# Substitutions in an antibody Fv against a cupin domain protein

The target is a cupin type-2 domain-containing protein: MPALDPTAVPETRGSGYPEPFRSRMGDRLKRRLGEACGLTKFGVNLVTLGSGGQSALRHWHSLEDEFVYVLAGEVVLVSDAGEQTLGAGTCAGYPAGRRDAHHFVNRGTVPAVYLEIGNRIDGDNAFYPDDDLMWCDGGDGAYGAHKDGRRYSD

The starting Fv, numbered sequentially along each chain, is: VH: QVQLVQSGSEVKKPGASVKVSCKASGYTFTKYYLSWVRQAPGQGLEWMGWIEPVIGITKYGNNLQGRVTVTTDTSTATAYMEVRSLTSDDTAVYYCARLVSTLDDTGLDVWGQGTLVTVSS VL: DVVMTQSPLSLPVTLGQPASISCRSSQSLVNSEGDTFLNWFQQRPGQSPRRLIYKASNRASGVPDRFSGSGSGTTFTLKISRVEAEDVGIYYCMQDKKTPLTFGQGTKVEIK

The two are predicted to dock like this:
């Protein structure tokens, strides 16, 4: 199998969140390396997080593990325990079911780049302690809803 | 000690290109972005762009019209800046500077000695 | 682009007296965490710029305590409490909140 050149994999901007959450992500670009290699059992993404950007809303997963390795720049890991600075060459992991909600924020001037890896498990859900958001099954795919069940209009 | 040592001065004709080197020592080259800043004679400072040395992420200043390319060689801890299609308006001292971007510290904390590029017919 | 405006552009000073340089930005330099992305540099004659102040008020390592920075939002000040002969040069403010990074025009400090 030929090696993959990551720069040949298209960058995608935006997120799957409904508004108002989508715009809160800020400057975040993803290259879906795992998909480009044909992987189906886990995701591998190269993420460029610009100044003020966020990886996600602060969250935890019921069934999926998450792992991040920082390649360039610096991010702040925000978790239930507080904040930690992660520079190039450092990593963090969050096993499925651990209710320690987390995300990464770039509070610096320069872009940060990290590799994010997570498995793909049917029936997984994400939970957001800080935000009025949950994921519901619409039969046609998941949709975002208020925690009372009322669907966001995206 | 953290040092950035640049290549020597150059004299060029209009339309030529110039490539300036910046050798880093005393720190982990791959941990920091590196910026280039120029200063025309008797003028202020103009940010030209930056590079992340491993992945090669670049950003350039708006006024450079696509004529500038910044690169690195991590095996030698050296950055390069090339300006193409030189005009007399490109006569300046060109500086490399280390860019710090941490929770506690930001900015251009260490500067090279500068490289004078003179463009004359 | 964020425009940085310094005043004065020329500052004749007397040895041992205080000096003050102003810098104004066209946009707020404060992020959501309250950090301020404003730097001050000194360029002595014939030398490279040297960082004096980062994050508006933090003195860089090795910078004498007669230099201090203040301000927030869009208005900033560099002060020299007692000017010394070695303080002659050009002083620049720079913002590093948004690309492109932008500098003020410079303030030339000279002994009267």
């Amino acid at each position: 199998m030929p090696a993959l050149d990551p720069t040949a994999v298209p960058e995608t901007r935006g997120s799957g969140y409904p508004e108002p959450f989508r715009s809160r992500m800020g400057d975040r670009l993803k290259r879906r390396l795992g998909e480009a290699c044909g992987l189906t059992k886990f995701g591998v993404n190269l993420v460029t997080l610009g100044s003020g950007g966020q990886s996600a809303l602060r969250h935890w997963h019921s069934l999926e593990d998450e792992f991040v390795y920082v390649l360039a720049g610096e991010v702040v890991l925000v978790s239930d325990a507080g904040e930690q600075t992660l520079g190039a060459g450092t990593c963090a992991g969050y096993p499925a079911g651990r209710r320690d909600a987390h995300h990464f924020v770039n509070r610096g001037t320069v872009p940060a780049v990290y590799l994010e890896i997570g498995n793909r498990i049917d029936g997984d859900n994400a939970f957001y302690p800080d935000d009025d958001l949950m994921w519901c099954d619409g039969g046609d795919g998941a949709y975002g809803a208020h925690k009372d069940g009322r669907r966001y209009s995206d | 000690q953290v040092q950035l040592v640049q290549s020597g001065s150059e004299v060029k004709k209009p339309g030529a290109s110039v490539k300036v080197s910046c050798k880093a020592s005393g720190y982990t080259f791959t941990k920091y972005y590196l910026s280039w800043v120029r200063q025309a004679p008797g003028q202020g400072l103009e940010w030209m762009g930056w590079i992340e040395p491993v992945i090669g992420i670049t950003k350039y200043g708006n006024n450079l019209q696509g004529r500038v390319t910044v690169t690195t060689d991590t095996s030698t801890a050296t950055a390069y800046m090339e300006v193409r299609s030189l005009t007399s308006d490109d006569t300046a001292v060109y500086y490399c500077a280390r860019l710090v971007s941490t929770l506690d510290d930001t900015g251009l904390d260490v500067w090279g000695q500068g490289t004078l590029v003179t463009v004359s017919s | 682009d964020v425009v940085m405006t310094q005043s004065p552009l020329s500052l004749p000073v007397t040895l041992g007296q205080p000096a003050s340089i102003s810098c104004r930005s066209s946009q707020s330099l404060v992020n959501s965490e309250g950090d301020t992305f404003l730097n001050w540099f000194q360029q002595r004659p014939g030398q490279s710029p040297r960082r004096l102040i980062y994050k508006a008020s933090n003195r860089a390592s090795g910078v004498p305590d007669r230099f201090s920075g203040s301000g927030s939002g869009t208005t900033f000040t560099l002060k020299i409490s007692r000017v010394e002969a070695e303080d002659v040069g050009i002083y620049y403010c720079m913002q590093d909140k948004k690309t492109p990074l932008t500098f003020g025009q410079g303030t030339k400090v000279e002994i009267k």

Every structure and binding effect here is a computational prediction, with no experimental measurement behind it.

## VL F37M

We begin in CDR-L1, where VL Phe37 only grazes target Arg107 and Thr109, and we replace it with methionine. This variant is a poorer predicted binder than the starting design, which remains our parent sequence. Its placement on the target is uncertain, but the rigid ring may support the neighbouring loops better than a flexible chain does.

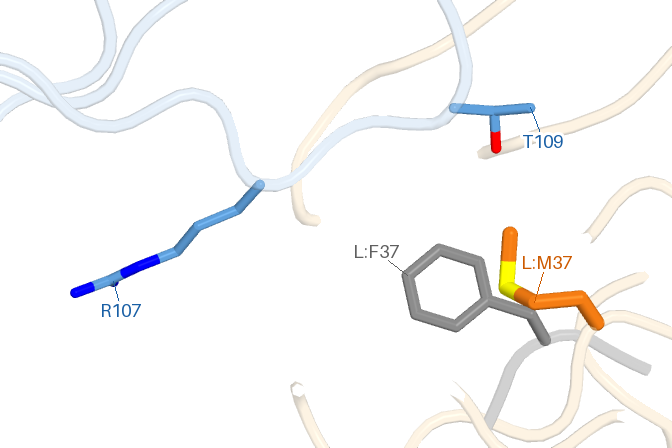
VL F37M beside target Arg107 and Thr109, with the old side chain gray, the new one orange and target residues blue. These views use one predicted model apiece and draw its polar contacts as dashes; a bond that most other predictions lack is treated as absent in the text.

## VL F37D

Now the same lightly touching phenylalanine becomes aspartate. The predicted effect is strongly negative, and we keep Phe37. We might imagine a salt bridge to target Arg107, but no reliable complex emerges. Losing the ring and adding charge near VL Glu33 and Asp35 could both be costly.

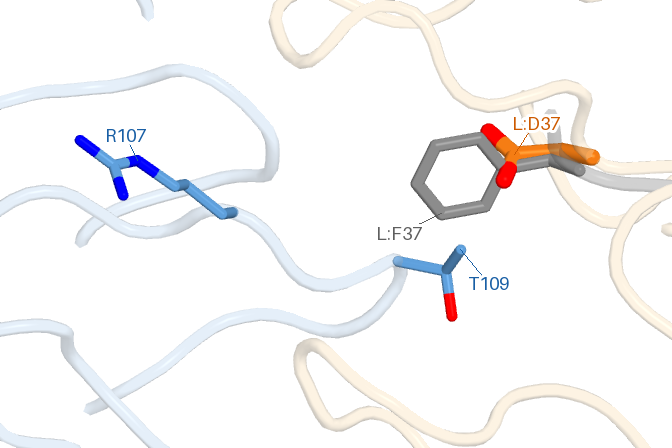
VL F37D with target Arg107 and Thr109.

## VH T102N

In CDR-H3, VH Thr102 rests against Glu74 on a target strand. With asparagine in its place, the variant comes out behind in the prediction and is set aside. We have no dependable contacts to inspect, though the longer side chain may be hard to accommodate.

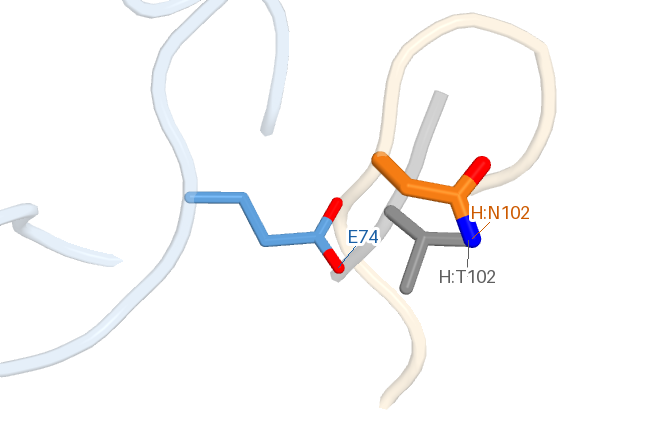
VH T102N with target Glu74.

## VH I55T

VH Ile55, in CDR-H2, lies against the hydrophobic strand residues Leu71 and Val113 of the target. Substitute threonine, and we expect a much weaker binder, so isoleucine stays. The binding geometry is unresolved, but a smaller, polar side chain probably covers this greasy patch poorly.

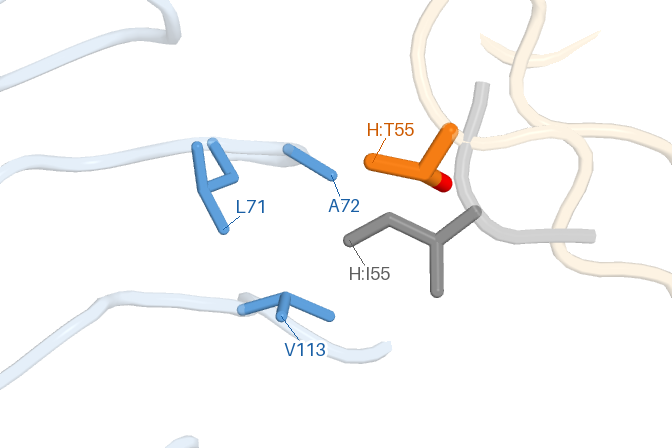
VH I55T with target Leu71, Ala72 and Val113.

## VL F37Y

Back at VL Phe37, on the fringe of target Arg107 and Thr109, tyrosine adds just a hydroxyl group. The predicted effect is negative, and the parent sequence stands. Again the model cannot settle on a complex. Aromaticity alone seems insufficient, perhaps because the hydroxyl finds neither room nor a partner.

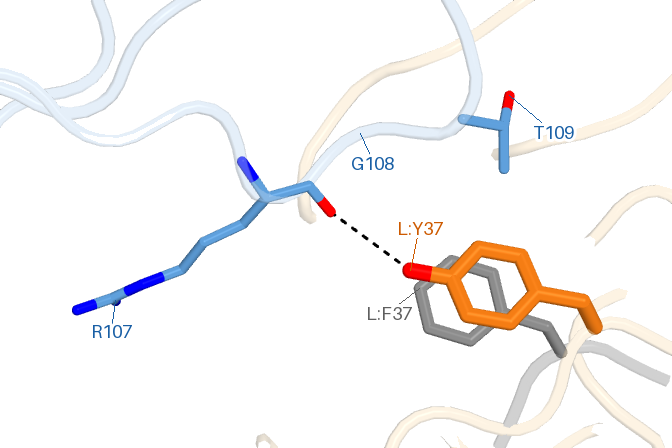
VL F37Y with target Arg107, Gly108 and Thr109.

## VH I57G

VH Ile57 of CDR-H2 contacts target Pro111 and Val113, and glycine removes its side chain altogether. This variant falls far behind in the prediction, so we drop it. Its orientation is unclear, but it plausibly gives up hydrophobic contact while loosening the loop.

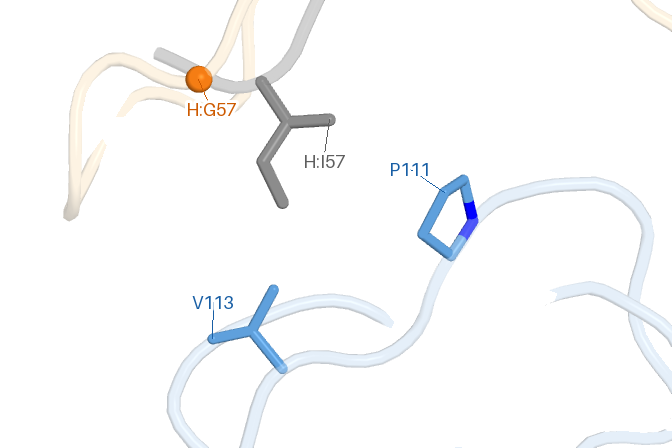
VH I57G with target Pro111 and Val113.

## VL E33D

VL Glu33, in CDR-L1, leans on target Arg107 and forms a salt bridge with it, while sitting near the like charge of target Glu83. Aspartate keeps the charge and is one carbon shorter. We get a poorer predicted binder and retain glutamate. Without a trustworthy structure, we can only suggest that reach matters as well as charge.

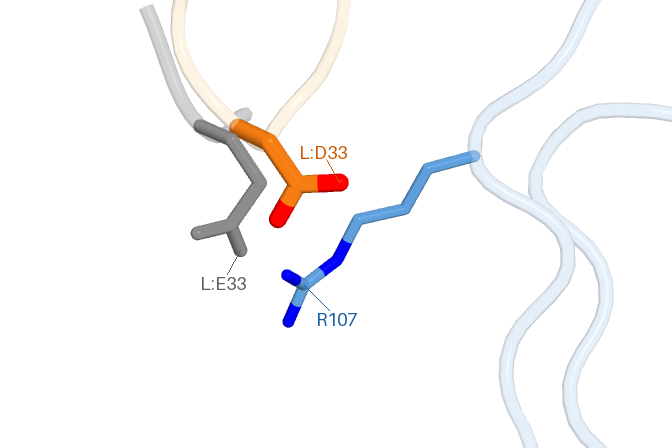
VL E33D with target Arg107.

## VH L103R

In CDR-H3, VH Leu103 contacts target Val76, and its backbone hydrogen-bonds to target Glu74. We put in arginine. This variant is expected to be a stronger binder, and it becomes the parent sequence.

Arg103 keeps both interactions and adds a salt bridge to target Glu83. That is the likely benefit: the hydrocarbon stem does the job of leucine while the charged tip reaches an acid. Around target Thr109, VH Thr106, VL Phe37 and VL Asp96 gain packing, while VH Trp50 loses contact and VL Asp96 loses its backbone hydrogen bond. VH Ile55 also slips off target Leu71.

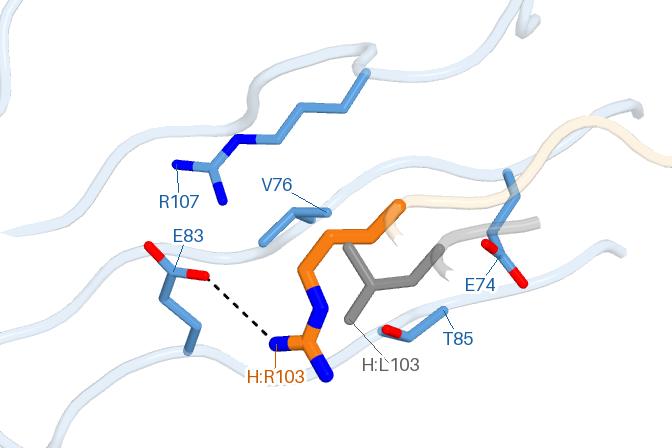
VH L103R with target Glu74, Val76, Glu83, Thr85 and Arg107.

## VH T102G

Next door, VH Thr102 still rests on target Glu74, and this time it becomes glycine. The predicted effect is strongly positive, so we carry Gly102 forward alongside Arg103.

Glycine itself only brushes target Glu74, Arg107 and Gly108. But VH Ile55 returns to target Leu71, and VL Asp96 recovers its backbone hydrogen bond to target Thr109, although it and VH Thr106 stop packing against that residue. Removing the side chain may relieve crowding or let CDR-H3 bend into a better fit.

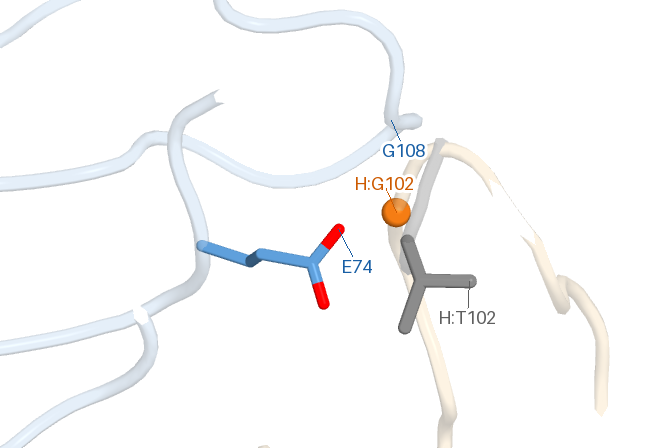
VH T102G with target Glu74 and Gly108.

## VH I55L

With VH Ile55 again touching target Leu71 and Val113, we try its isomer, leucine. The result is a better predicted binder and our new parent sequence. Leu55 touches only Val113, while VH Arg103 picks up contact with target Arg107. These contacts do not clearly explain the gain, though together with the threonine variant it suggests a preference for a sizeable hydrophobic residue.

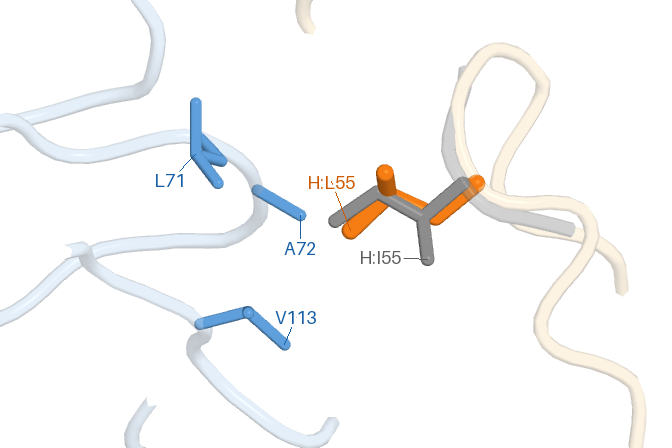
VH I55L with target Leu71, Ala72 and Val113.

## VH R103P

VH Arg103 now lies along target Val76, Thr85 and Arg107, despite sharing the last one's charge. It also holds the salt bridge to Glu83 and the backbone hydrogen bond to Glu74. Change it to proline, and the variant comes out behind in the prediction, so arginine stays.

Pro103 retains only the contacts with target Val76 and Thr85. Proline has neither a charge nor a backbone NH, and losing both polar links probably accounts for the decline.

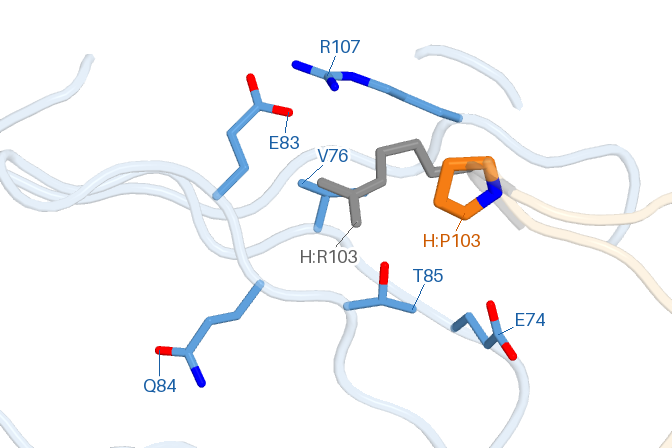
VH R103P with target Glu74, Val76, Glu83, Gln84, Thr85 and Arg107.

## VH G102R

VH Gly102, which skims target Glu74, Arg107 and Gly108, now becomes arginine. We expect a far weaker binder, and we keep glycine. Arg102 presses against target Glu74 without forming a salt bridge, and VH Arg103 loses contact with target Thr85. Bulk here seems to disturb the loop, even with an opposite charge close by.

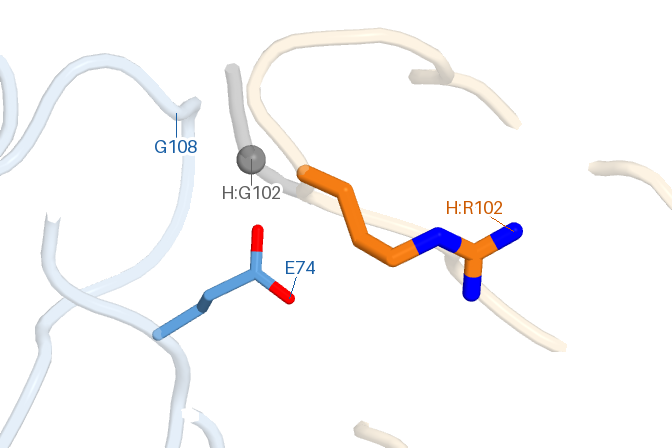
VH G102R with target Glu74 and Gly108.

## VH W50V

In this parent sequence, VH Trp50 of CDR-H2 spans Thr109, Val110 and Pro111 on a target loop. Valine in its place gives a much poorer predicted binder, which we discard. No convincing docked arrangement appears. Valine is hydrophobic too, but presumably far too small to replace the broad indole ring.

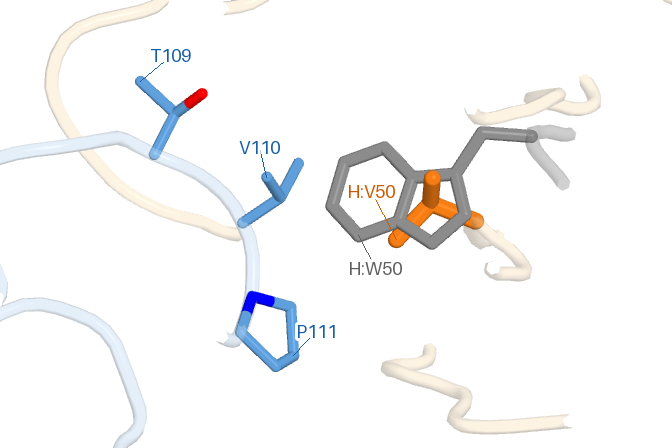
VH W50V with target Thr109, Val110 and Pro111.

## VH G102T

What if VH Gly102, with its faint contacts to target Glu74, Arg107 and Gly108, reverts to threonine? The predicted effect is strongly negative, and glycine remains.

Thr102 settles against target Glu74 again. VH Thr106 gains contact with target Gly108, and VL Asp96 adds packing and a hydrogen bond to target Thr109, while VH Arg103 leaves target Arg107. So added contacts need not mean a better design. Taken together, the variants at 102 point to a need for space or backbone freedom.

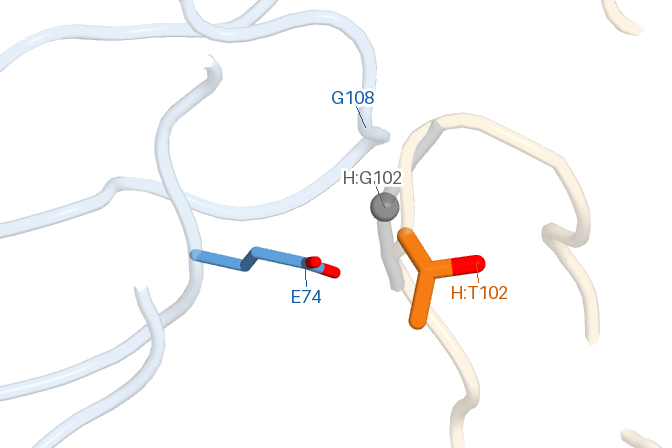
VH G102T with target Glu74 and Gly108.

## VH T106N

Further along CDR-H3, VH Thr106 has no consistent contact with the target, and we substitute asparagine. This variant comes out ahead in the prediction and becomes the parent sequence.

Asn106 nestles against target Gly108 and hydrogen-bonds to both the backbone and the side chain of target Thr109. Its amide, which can donate and accept hydrogen bonds, seems well suited to this loop. New hydrogen bonds also link VL Glu33 to target Gln54, VL Lys55 to the backbone of target Arg107, and VL Asp96 to target Thr109.

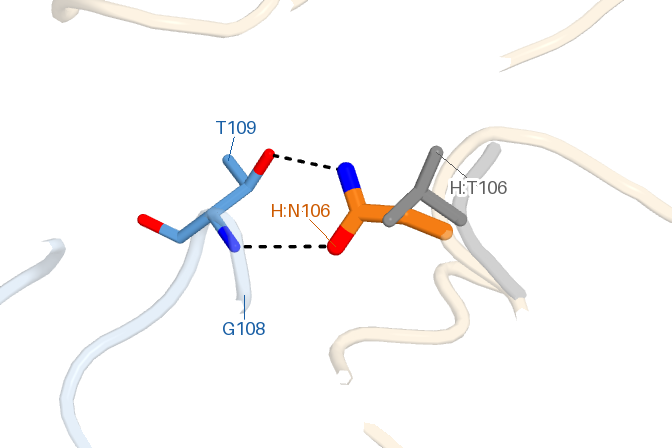
VH T106N with target Gly108 and Thr109.

## VH N106S

We now take VH Asn106, with its contacts to target Gly108 and Thr109, and shorten it to serine. The variant is expected to be a weaker binder, so Asn106 stays. Like threonine before it, serine makes no lasting contact. A hydroxyl this close to the backbone probably cannot reach as the amide does.

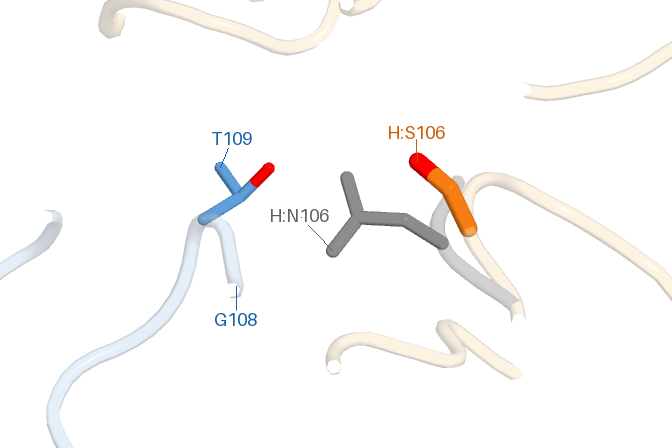
VH N106S with target Gly108 and Thr109.

## VH Y33P

In CDR-H1, VH Tyr33 lies against target Val110 and Pro111 and hydrogen-bonds to the Pro111 backbone. With proline there, the variant lands far behind in the prediction, and we keep tyrosine. The complex cannot be modelled reliably. Proline removes the aromatic ring and its hydroxyl and may distort the loop, and we cannot separate those effects.

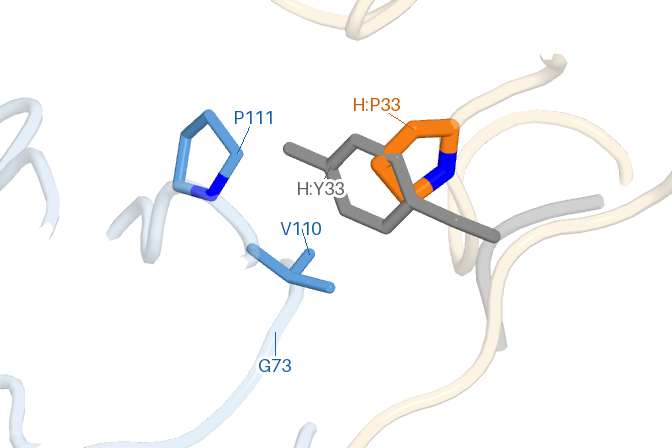
VH Y33P with target Gly73, Val110 and Pro111.

## The resulting design and what the target favors

The best design overall carries VH I55L, T102G, L103R and T106N, with VL unchanged. It is a far better predicted binder than the starting Fv, and its interface is modelled with confidence.

Its sequence is: VH: QVQLVQSGSEVKKPGASVKVSCKASGYTFTKYYLSWVRQAPGQGLEWMGWIEPVLGITKYGNNLQGRVTVTTDTSTATAYMEVRSLTSDDTAVYYCARLVSGRDDNGLDVWGQGTLVTVSS VL: DVVMTQSPLSLPVTLGQPASISCRSSQSLVNSEGDTFLNWFQQRPGQSPRRLIYKASNRASGVPDRFSGSGSGTTFTLKISRVEAEDVGIYYCMQDKKTPLTFGQGTKVEIK

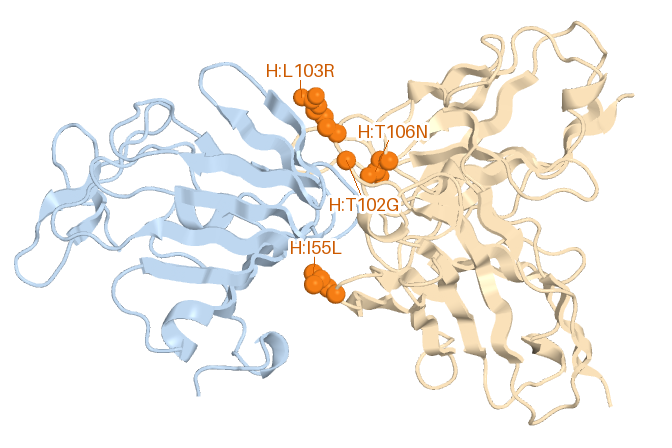
The whole final complex, with the target pale blue, the binder pale orange and side chains that differ from the start as orange spheres.

So what does this target want? The predictions center on its loop from Arg107 to Pro111. Over Val110 and Pro111 they favor large aromatics, VH Tyr33 and Trp50, with VH Leu99 also covering Val110. At target Gly108 and Thr109 they favor an amide at VH 106, joined by hydrogen bonds to Thr109 from VH Ser101 and VL Asp96.

On the neighbouring strands, the predictions favor leucine at VH 55 against target Val113, and arginine at VH 103, which covers target Val76, pairs with Glu83 and offers its backbone to Glu74. Beside it, VH 102 does best as glycine. Near target Arg107, they favor keeping VL Phe37 and the longer acid at VL 33, while VL Asp35 supplies the salt bridge in the final model.

They argue against a side chain at VH 102, proline at VH 33 or 103, and short hydroxyl residues at VH 55 or 106. They also discourage shrinking VH Trp50 or stripping VH Ile57, even though Ile57 is not among the final contacts. Above all, they favor a binder that covers the hydrophobic patch, reaches the polar groups around it, and leaves CDR-H3 room to fit.